Researcher: A phenylalanine in a target loop stands out at this site, surrounded by hydrophobic side chains from an 86-residue minibinder. The target is a thiol-disulfide isomerase or thioredoxin from Bauldia litoralis.

The target sequence is: MLFATLAIGAAPASATFRPGAPQPVDLAAVIVSDTNRDTPLAEVVAGKPTILHVWATWCAPCRTELPAVARFQAALAAEGLGDRLVLVSVDRSSHDRVAAFLADDLGLDLHTWFDTSRRAGPSFRLFGYPATVVLDGDGAIVWRHAGPLDWDDASLRDALTRYLTPAGQ

The starting binder is: QLSEQEKAEAFQELLNQILQNSDEEDAFEQFDMDYIQEFFLEHFTEEEFEQILRQFQRLIRRFRRQQRILQQFYQHFMRAYRRRFQ

The predicted pose of the binder on its target:
């Protein structure tokens, strides 16, 4: 029975990061832009473990959590891992306005790519935003979270940072 | 091709995201409705889509705090169903 045992009733979103079995995804089909160039997302990820954070300016919970996302990005950068948190906006127009929103409205020094292909949603099966996808070094999905996260939570930060850190560090 | 378990999990994931919201005016705008409709039309049979519509009707009666967003999903799914199957 396809829908006989649906868990009906709001459960809080889990904030625990535990990588699961890898699920393949065609990163080359996702084309992103940073206003200077279009590139396959596979090149941005560069064959390394990566946190993808997918958002939009029209998404209220996205906007609310962005300052905490920026704090975590800065913490990763201090560990030499700043390129391992990759933001992708699904805004379909006004890329200059999105960049101005981050810099001017929120006061954040935070880079984002733009999904010009409209393939991020389908490729990662994202029904809504914000969404976070963690990839392994082969570009496969090991974790997916729909909705906001507590990006200041030490347990979440530690687990993600350990995952991003090469072995022997 | 999605298995029966994968279809059930996808619908459960969508419902969980819907029910995390309250009757906020712009809660529906968080969702990529074009992708959602395409996904469900591609992978679900007419009979399964009818089950989805019935589930939304039951949820609308049960979840007062989310009635607005549930009705918006029901209306969009009903329009997609009519366009594809009728």
């Amino acid at each position: 029975m396809l829908f006989a045992t649906l868990a009906i009733g709001a459960a809080p979103a889990s904030a625990t990061f535990r990588p699961g079995a890898p699920q393949p995804v065609d990163l080359a089909a996702v084309i992103v832009s940073d206003t200077n160039r279009d590139t396959p997302l596979a090149e941005v990820v560069a064959g390394k473990p990566t946190i993808l954070h997918v958002w939009a300016t029209w998404c209220a919970p996205c906007r609310t959590e962005l300052p905490a996302v920026a704090r975590f990005q800065a913490a990763l950068a201090a560990e030499g891992l700043g390129d391992r948190l990759v933001l992708v906006s699904v805004d379909r127009s006004s890329h200059d306005r999105v960049a101005a929103f981050l810099a001017d409205d929120l006061g954040l020094d935070l880079h984002t790519w733009f999904d010009t292909s409209r393939r991020a949603g389908p490729s990662f099966r994202l029904f809504g935003y914000p969404a976070t996808v963690v990839l392994d070094g082969d570009g496969a999905i090991v974790w997916r979270h729909a909705g906001p996260l507590d990006w200041d939570d030490a347990s979440l930060r530690d687990a993600l940072t350990r995952y991003l850190t090469p072995a022997g560090q | 091709q999605l298995s029966e378990q994968e279809k059930a999990e996808a619908f459960q994931e969508l419902l969980n995201q819907i029910l995390q919201n309250s009757d906020e005016e712009d809660a529906f705008e968080q969702f990529d409705m074009d992708y959602i409709q395409e996904f469900f039309l591609e992978h679900f049979t007419e009979e399964e889509f009818e089950q989805i519509l019935r589930q939304f009707q039951r949820l609308i009666r049960r979840f007062r705090r989310q009635q607005r967003i549930l009705q918006q999903f029901y209306q969009h799914f009903m329009r997609a169903y009519r366009r594809r199957f009728q």

Modeller: That is target Phe127. Nearby, the binder loop carrying Gln30 and Asp32 hydrogen-bonds to the target backbone, while binder helices 1 and 3 meet the target's greasy N-terminal stretch. Every structure and binding verdict here is computed rather than measured. Each variant is built on the best design so far and compared with it.

Researcher: Does the E4A+I36L variant gain or lose predicted affinity?

Modeller: It loses a great deal of predicted affinity. Position 4 in helix 1 only grazes target Leu2 either way. Leu36 in helix 2 still meets target Phe127, but the binder loop's backbone hydrogen bonds disappear. Leucine's different branching may unsettle that loop, though neither mutation is isolated.

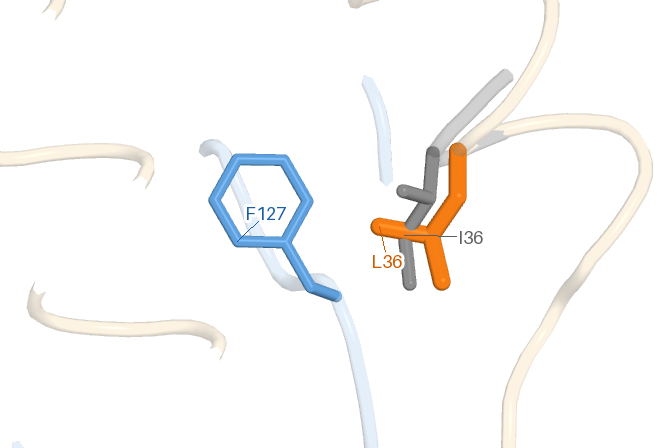
I36L beside target Phe127, with the old side chain gray, the new one orange and target residues blue. These views use one predicted model apiece and draw its polar contacts as dashes; the description keeps to bonds found in a majority of the models.

Researcher: Will R62D+F63Y let the binder engage more strongly in the model?

Modeller: No, less strongly, as modelled. At the end of helix 3, Asp62 gives up arginine's faint touch on target Ile8, and neighbouring Tyr63 keeps target Ile8 but loses Gly9. Added polarity may suit this nonpolar patch poorly.

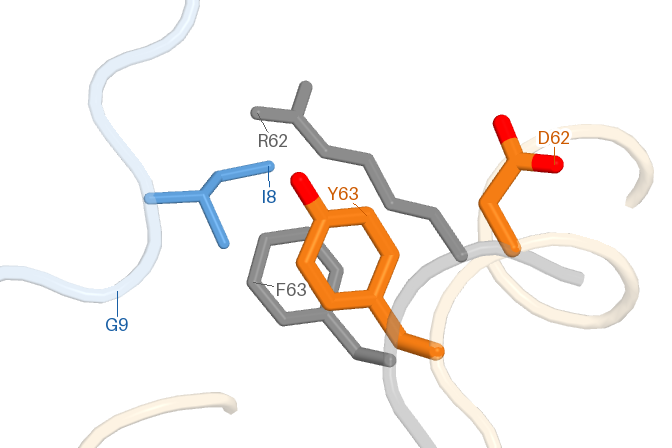
R62D+F63Y near target Ile8 and Gly9.

Researcher: Would you expect A10M+Q12M+F31Y to destabilise the complex?

Modeller: Yes, it is predicted to be greatly destabilised. In helix 1, Met10 reaches target Arg125 and Phe127, but Met12 cannot make glutamine's hydrogen bond to the backbone of target Ala7. Binder loop residue 31 stays at the interface's fringe. The lost bond is one possible cause.

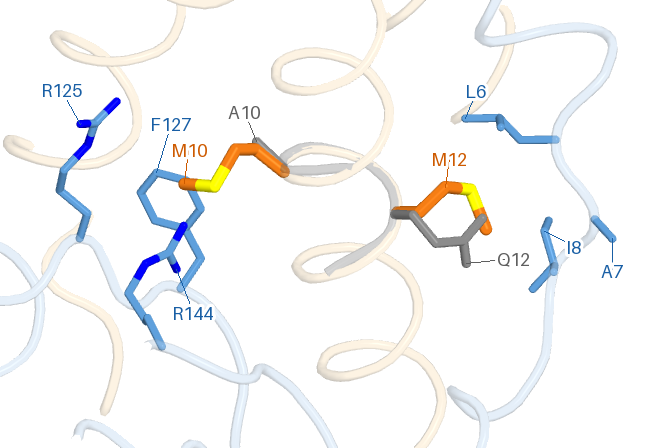
A10M+Q12M near target Leu6, Ala7, Arg125 and Phe127, with the old binder overlaid on the new pose.

Researcher: With L14W+Q51W+Q55F, is predicted binding tightened or loosened?

Modeller: Loosened, by the look of the prediction. Trp14 in helix 1 and Trp51 in helix 3 keep their target partners, Phe127 and Phe3, while binder residue 55 trades target Phe3 and Leu6 for Ile8. Binder Phe40 loses target Phe127, suggesting that the bulky rings crowd their neighbours.

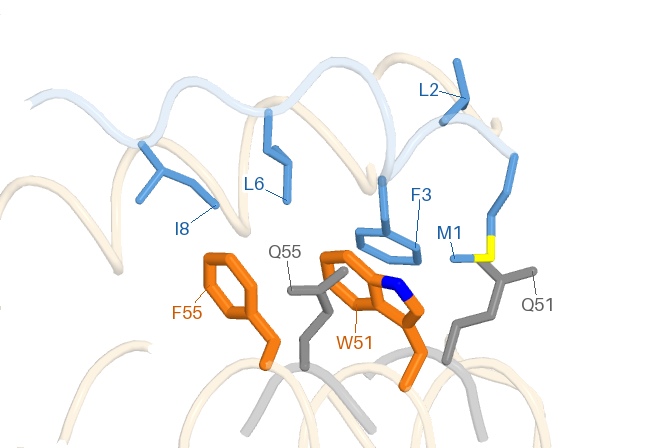
Q51W+Q55F near target Phe3, Leu6 and Ile8.

Researcher: Is Y35F+R62S expected to give the target a stronger partner?

Modeller: No, a weaker one is expected. Without its hydroxyl, the helix 2 ring keeps target Pro122 and Phe127 and adds Gly121, but leaves Arg125 and Leu126. The hydroxyl may help position it, although binder Ser62 also loses a light touch on target Ile8.

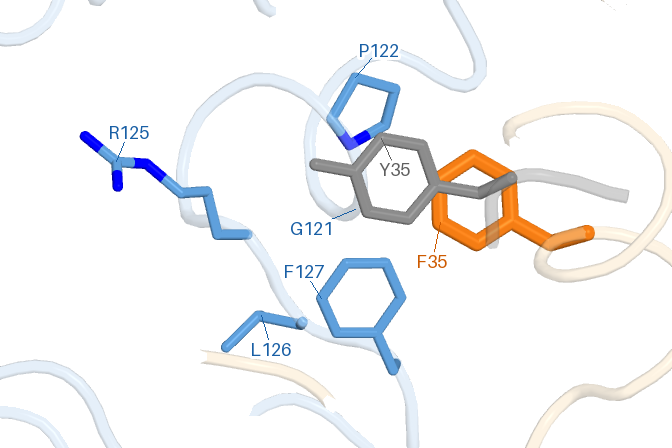
Y35F among target Gly121, Pro122, Arg125, Leu126 and Phe127.

Researcher: Is Q51E+Q55E beneficial, detrimental or neutral?

Modeller: Detrimental, by prediction. In helix 3, residue 51 moves from target Phe3 to Leu2, and residue 55 lets go of target Phe3 and Leu6. Binder Gln12 also loses its hydrogen bond. Charge is costly to bury, which may explain the retreat of binder Glu55.

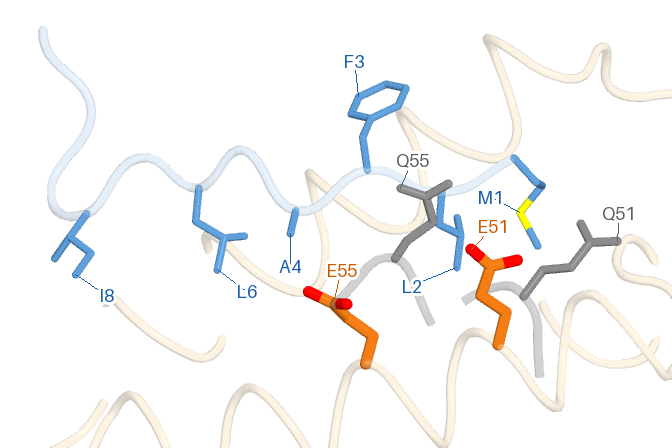
Q51E+Q55E near target Leu2, Phe3 and Leu6.

Researcher: Does F11G+E48R gain or lose computed affinity?

Modeller: Computed affinity falls sharply. Gly11 hardly reaches target Phe3, where the ring used to rest, and the binder shifts position. Arg48 in helix 3 keeps target Leu2. Glycine plausibly leaves a cavity and weakens helix 1, but the charge reversal could contribute.

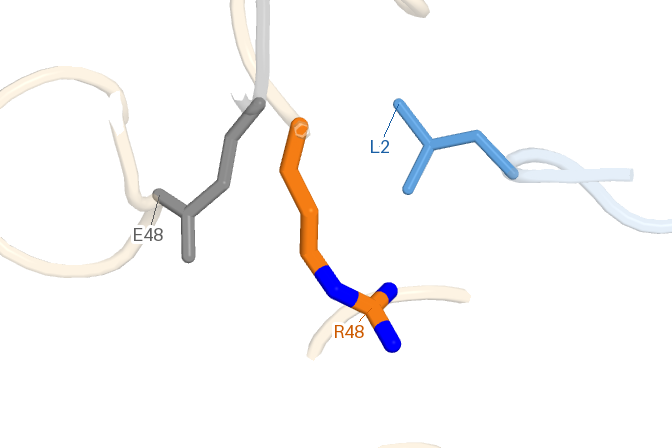
E48R beside target Leu2.

Researcher: Will F11I+Q17N+E48Y make the modelled binder engage more strongly?

Modeller: No, weaker engagement is predicted. Binder Ile11 and Tyr48 retain target Phe3 and Leu2 respectively, but the shorter Asn17 in helix 1 scarcely reaches target Ala146, and binder Gln12 loses its hydrogen bond. Helix 1 may sit less snugly.

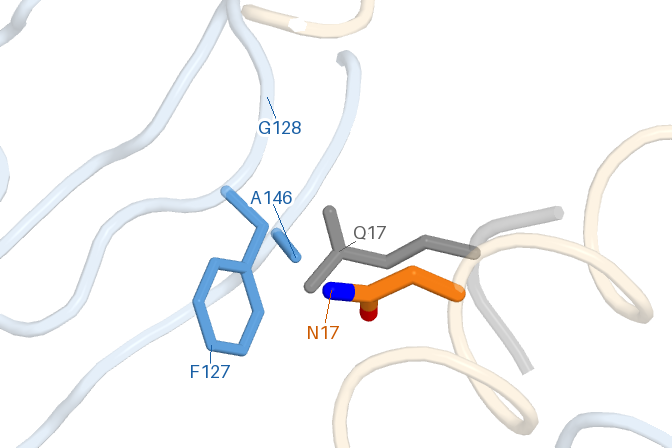
Q17N near target Phe127, Gly128 and Ala146.

Researcher: Would you expect L19F+I36L to destabilise the complex?

Modeller: Yes, severely, according to the prediction. Phe19 in helix 1 turns a glancing contact with target Ile8 into packing, and binder Leu36 keeps target Phe127. The contacts don't explain the drop, though I36L now appears in two large losses.

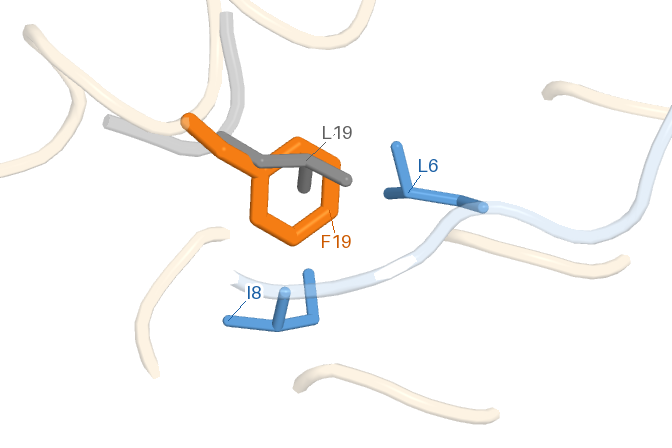
L19F near target Leu6 and Ile8, with the old binder overlaid on the new pose.

Researcher: Does L15V+Q30N tighten or loosen modelled binding?

Modeller: It tightens modelled binding, and both mutations carry forward. Val15 in helix 1 releases target Leu6. Asn30 in the binder loop keeps target Pro61 and the backbone bond to Tyr129, and adds Cys59. Binder Gln17 gains hydrogen bonds to the target backbone at Arg125 and Phe127. Either shorter side chain might allow closer seating.

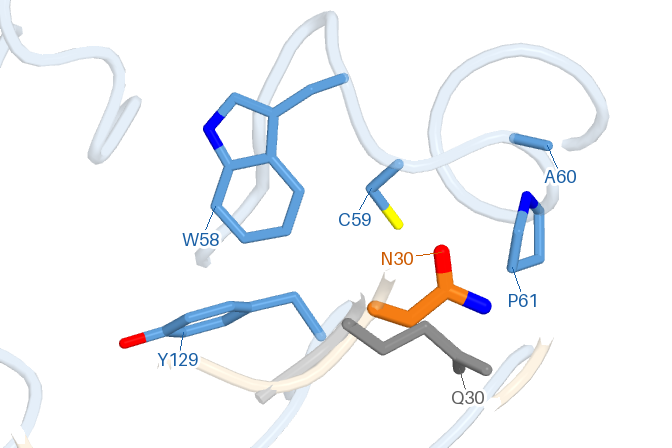
Q30N near target Cys59, Pro61 and Tyr129.

Researcher: Does D32N+Q51E make a stronger predicted partner than that new best design?

Modeller: Yes, a stronger one is predicted, and both mutations are kept. Binder Asn32 gives up aspartate's salt bridge to target Arg92 but keeps the backbone bond to Phe127, and now packs against and hydrogen-bonds to target Tyr129. Binder Glu51 keeps target Phe3 but loses its packing and hydrogen bond with Leu2. A neutral amide may fit better beside the tyrosine, though it isn't tested alone.

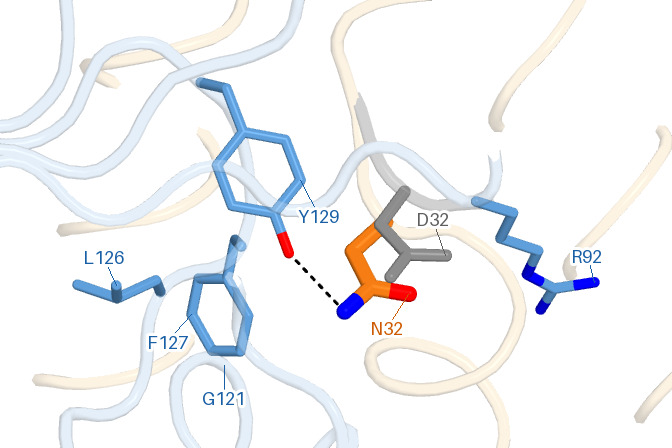
D32N near target Arg92, Phe127 and Tyr129.

Researcher: Which label fits E6D+N32L+F63L: beneficial, detrimental or neutral?

Modeller: Strongly detrimental, as computed. Binder Leu32 still touches target Tyr129, but the loop's hydrogen bonds to target Phe127 and Tyr129 vanish. Position 6 in helix 1 stays off the interface, and binder residue 63 swaps target Gly9 for Ile8. A nonpolar residue at 32 may disrupt the loop's pairing.

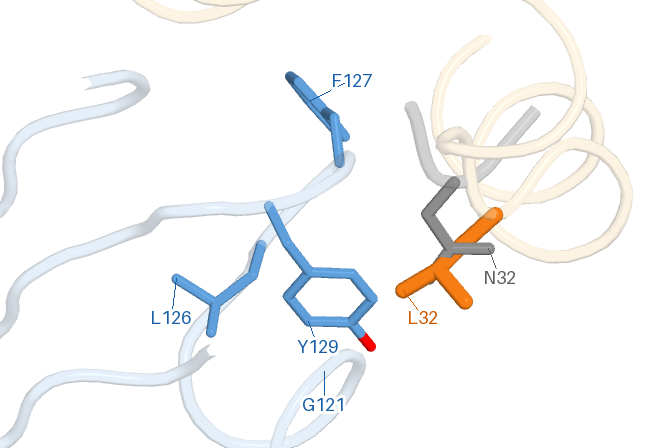
N32L near target Gly121, Phe127 and Tyr129.

Researcher: Does Q20L+A80L gain or lose predicted affinity?

Modeller: Neither; predicted affinity is about the same, so the pair is not kept. Leu20 in helix 1 extends its contact from target Ala15 to Ala13 and Ser14, while position 80 in helix 4 stays off the interface. The wider contact brings no evident net benefit.

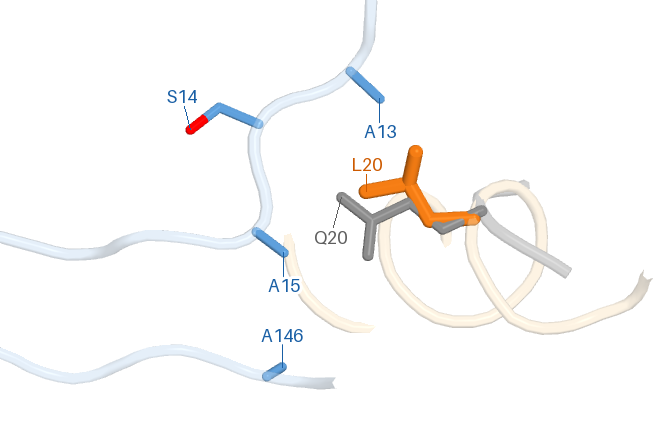
Q20L near target Ala13, Ser14 and Ala15.

Researcher: Will F11Y+N32H let the binder engage more strongly in the prediction?

Modeller: No, less strongly, as predicted. Both residues keep their predecessors' contacts, including the hydrogen bonds at binder position 32. Elsewhere, binder Gln12 and Phe39 lose packing on target Ala7 and Arg125 respectively. The larger side chains may nudge the fit, but their own contacts offer no explanation.

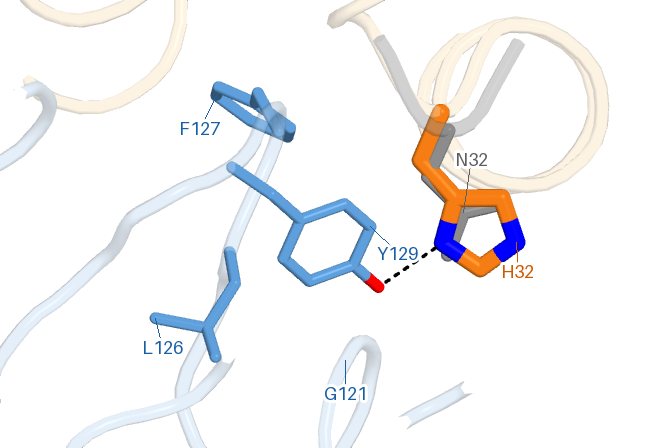
N32H near target Phe127 and Tyr129.

Researcher: Would you expect F31Q+N32V+F39L to destabilise the complex?

Modeller: Yes, a large destabilisation is predicted. The binder cannot be placed reliably, so its new contacts are unknown. It gives up the Asn32 amide, the Phe31 loop ring, and the helix 2 ring that lay against target Arg125 and Phe127. Any of these could matter.

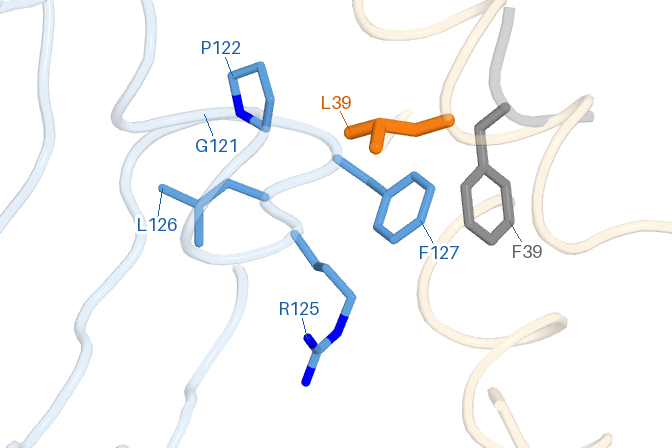
F39L with target Arg125 and Phe127.

Researcher: With F31M+Y35D, is computed binding tightened or loosened?

Modeller: Much loosened, in the model. Binder Met31 packs closer to target Phe127 and Gly128, and binder Asp35 forms salt bridges with target Arg92 and Arg118. However, the tyrosine's broad packing is gone, and binder Asn32 loses target Tyr129. The salt bridges seem a poor exchange.

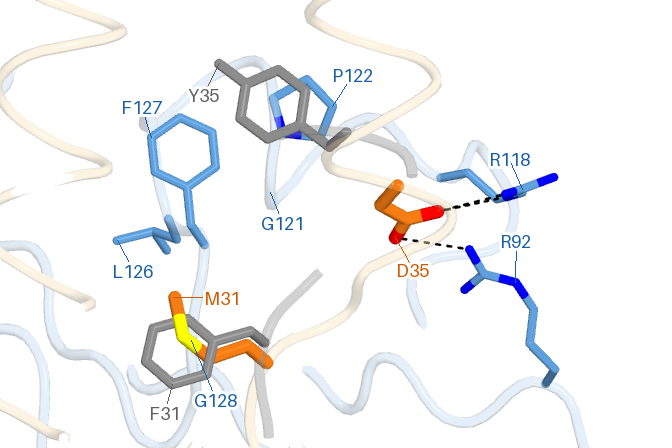
F31M+Y35D near target Arg92, Arg118, Phe127 and Gly128.

Researcher: Is E4N+Q20L+E25P a stronger predicted partner than the best design so far?

Modeller: Yes, it is predicted to be stronger, and all three mutations are kept. Binder Asn4 settles against target Leu2, which glutamate only skimmed. Binder Leu20 keeps target Ala15 and adds Ser14, whose backbone now hydrogen-bonds with binder Asn16. Binder Pro25 makes no lasting contact but may stiffen its loop. Since Q20L also appears in a neutral variant, the other mutations may matter here.

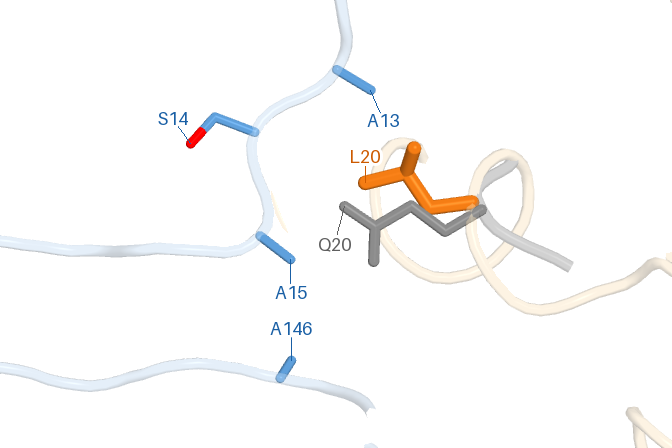
Q20L beside target Ser14 and Ala15.

Researcher: Which design is best overall?

Modeller: The one carrying E4N+L15V+Q20L+E25P+Q30N+D32N+Q51E. It is predicted to bind far better than the start, with a confidently modelled interface.

Its sequence is: QLSNQEKAEAFQELVNQILLNSDEPDAFENFNMDYIQEFFLEHFTEEEFEEILRQFQRLIRRFRRQQRILQQFYQHFMRAYRRRFQ

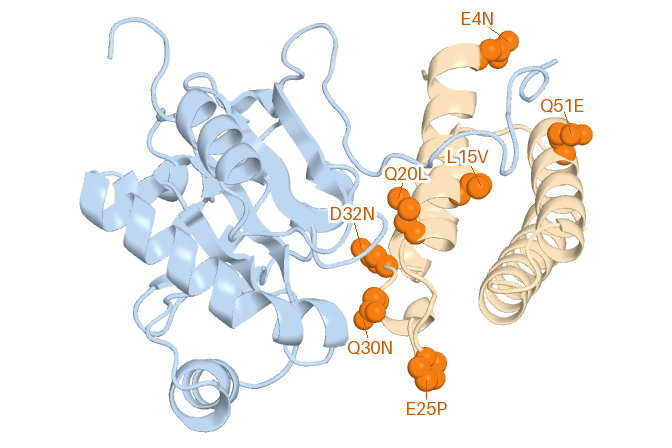
The final complex, with the target pale blue, the binder pale orange and side chains that differ from the start as orange spheres.

Researcher: What does this target want from a binder?

Modeller: The predictions favor a hydrophobic cradle for target Phe127, made of binder Leu14, Tyr35, Ile36, Phe39 and Phe40. Beside it, they favor small neutral amides at binder positions 30 and 32, with backbone bonds to target Tyr129 and Phe127. The target's N-terminal stretch is best met by binder Phe11, Phe44, Ile52, Leu59 and Phe63, with glutamines at 12 and 55.

They disfavor leucine at binder position 36, replacing the aromatics at 11, 31, 35 or 63, aliphatic residues at 32, and charge or bulk at 55. Because the mutations come in groups, each preference is an inference. Overall, the predictions favor preserving the cradle and the loop's hydrogen bonds over adding contacts at their expense.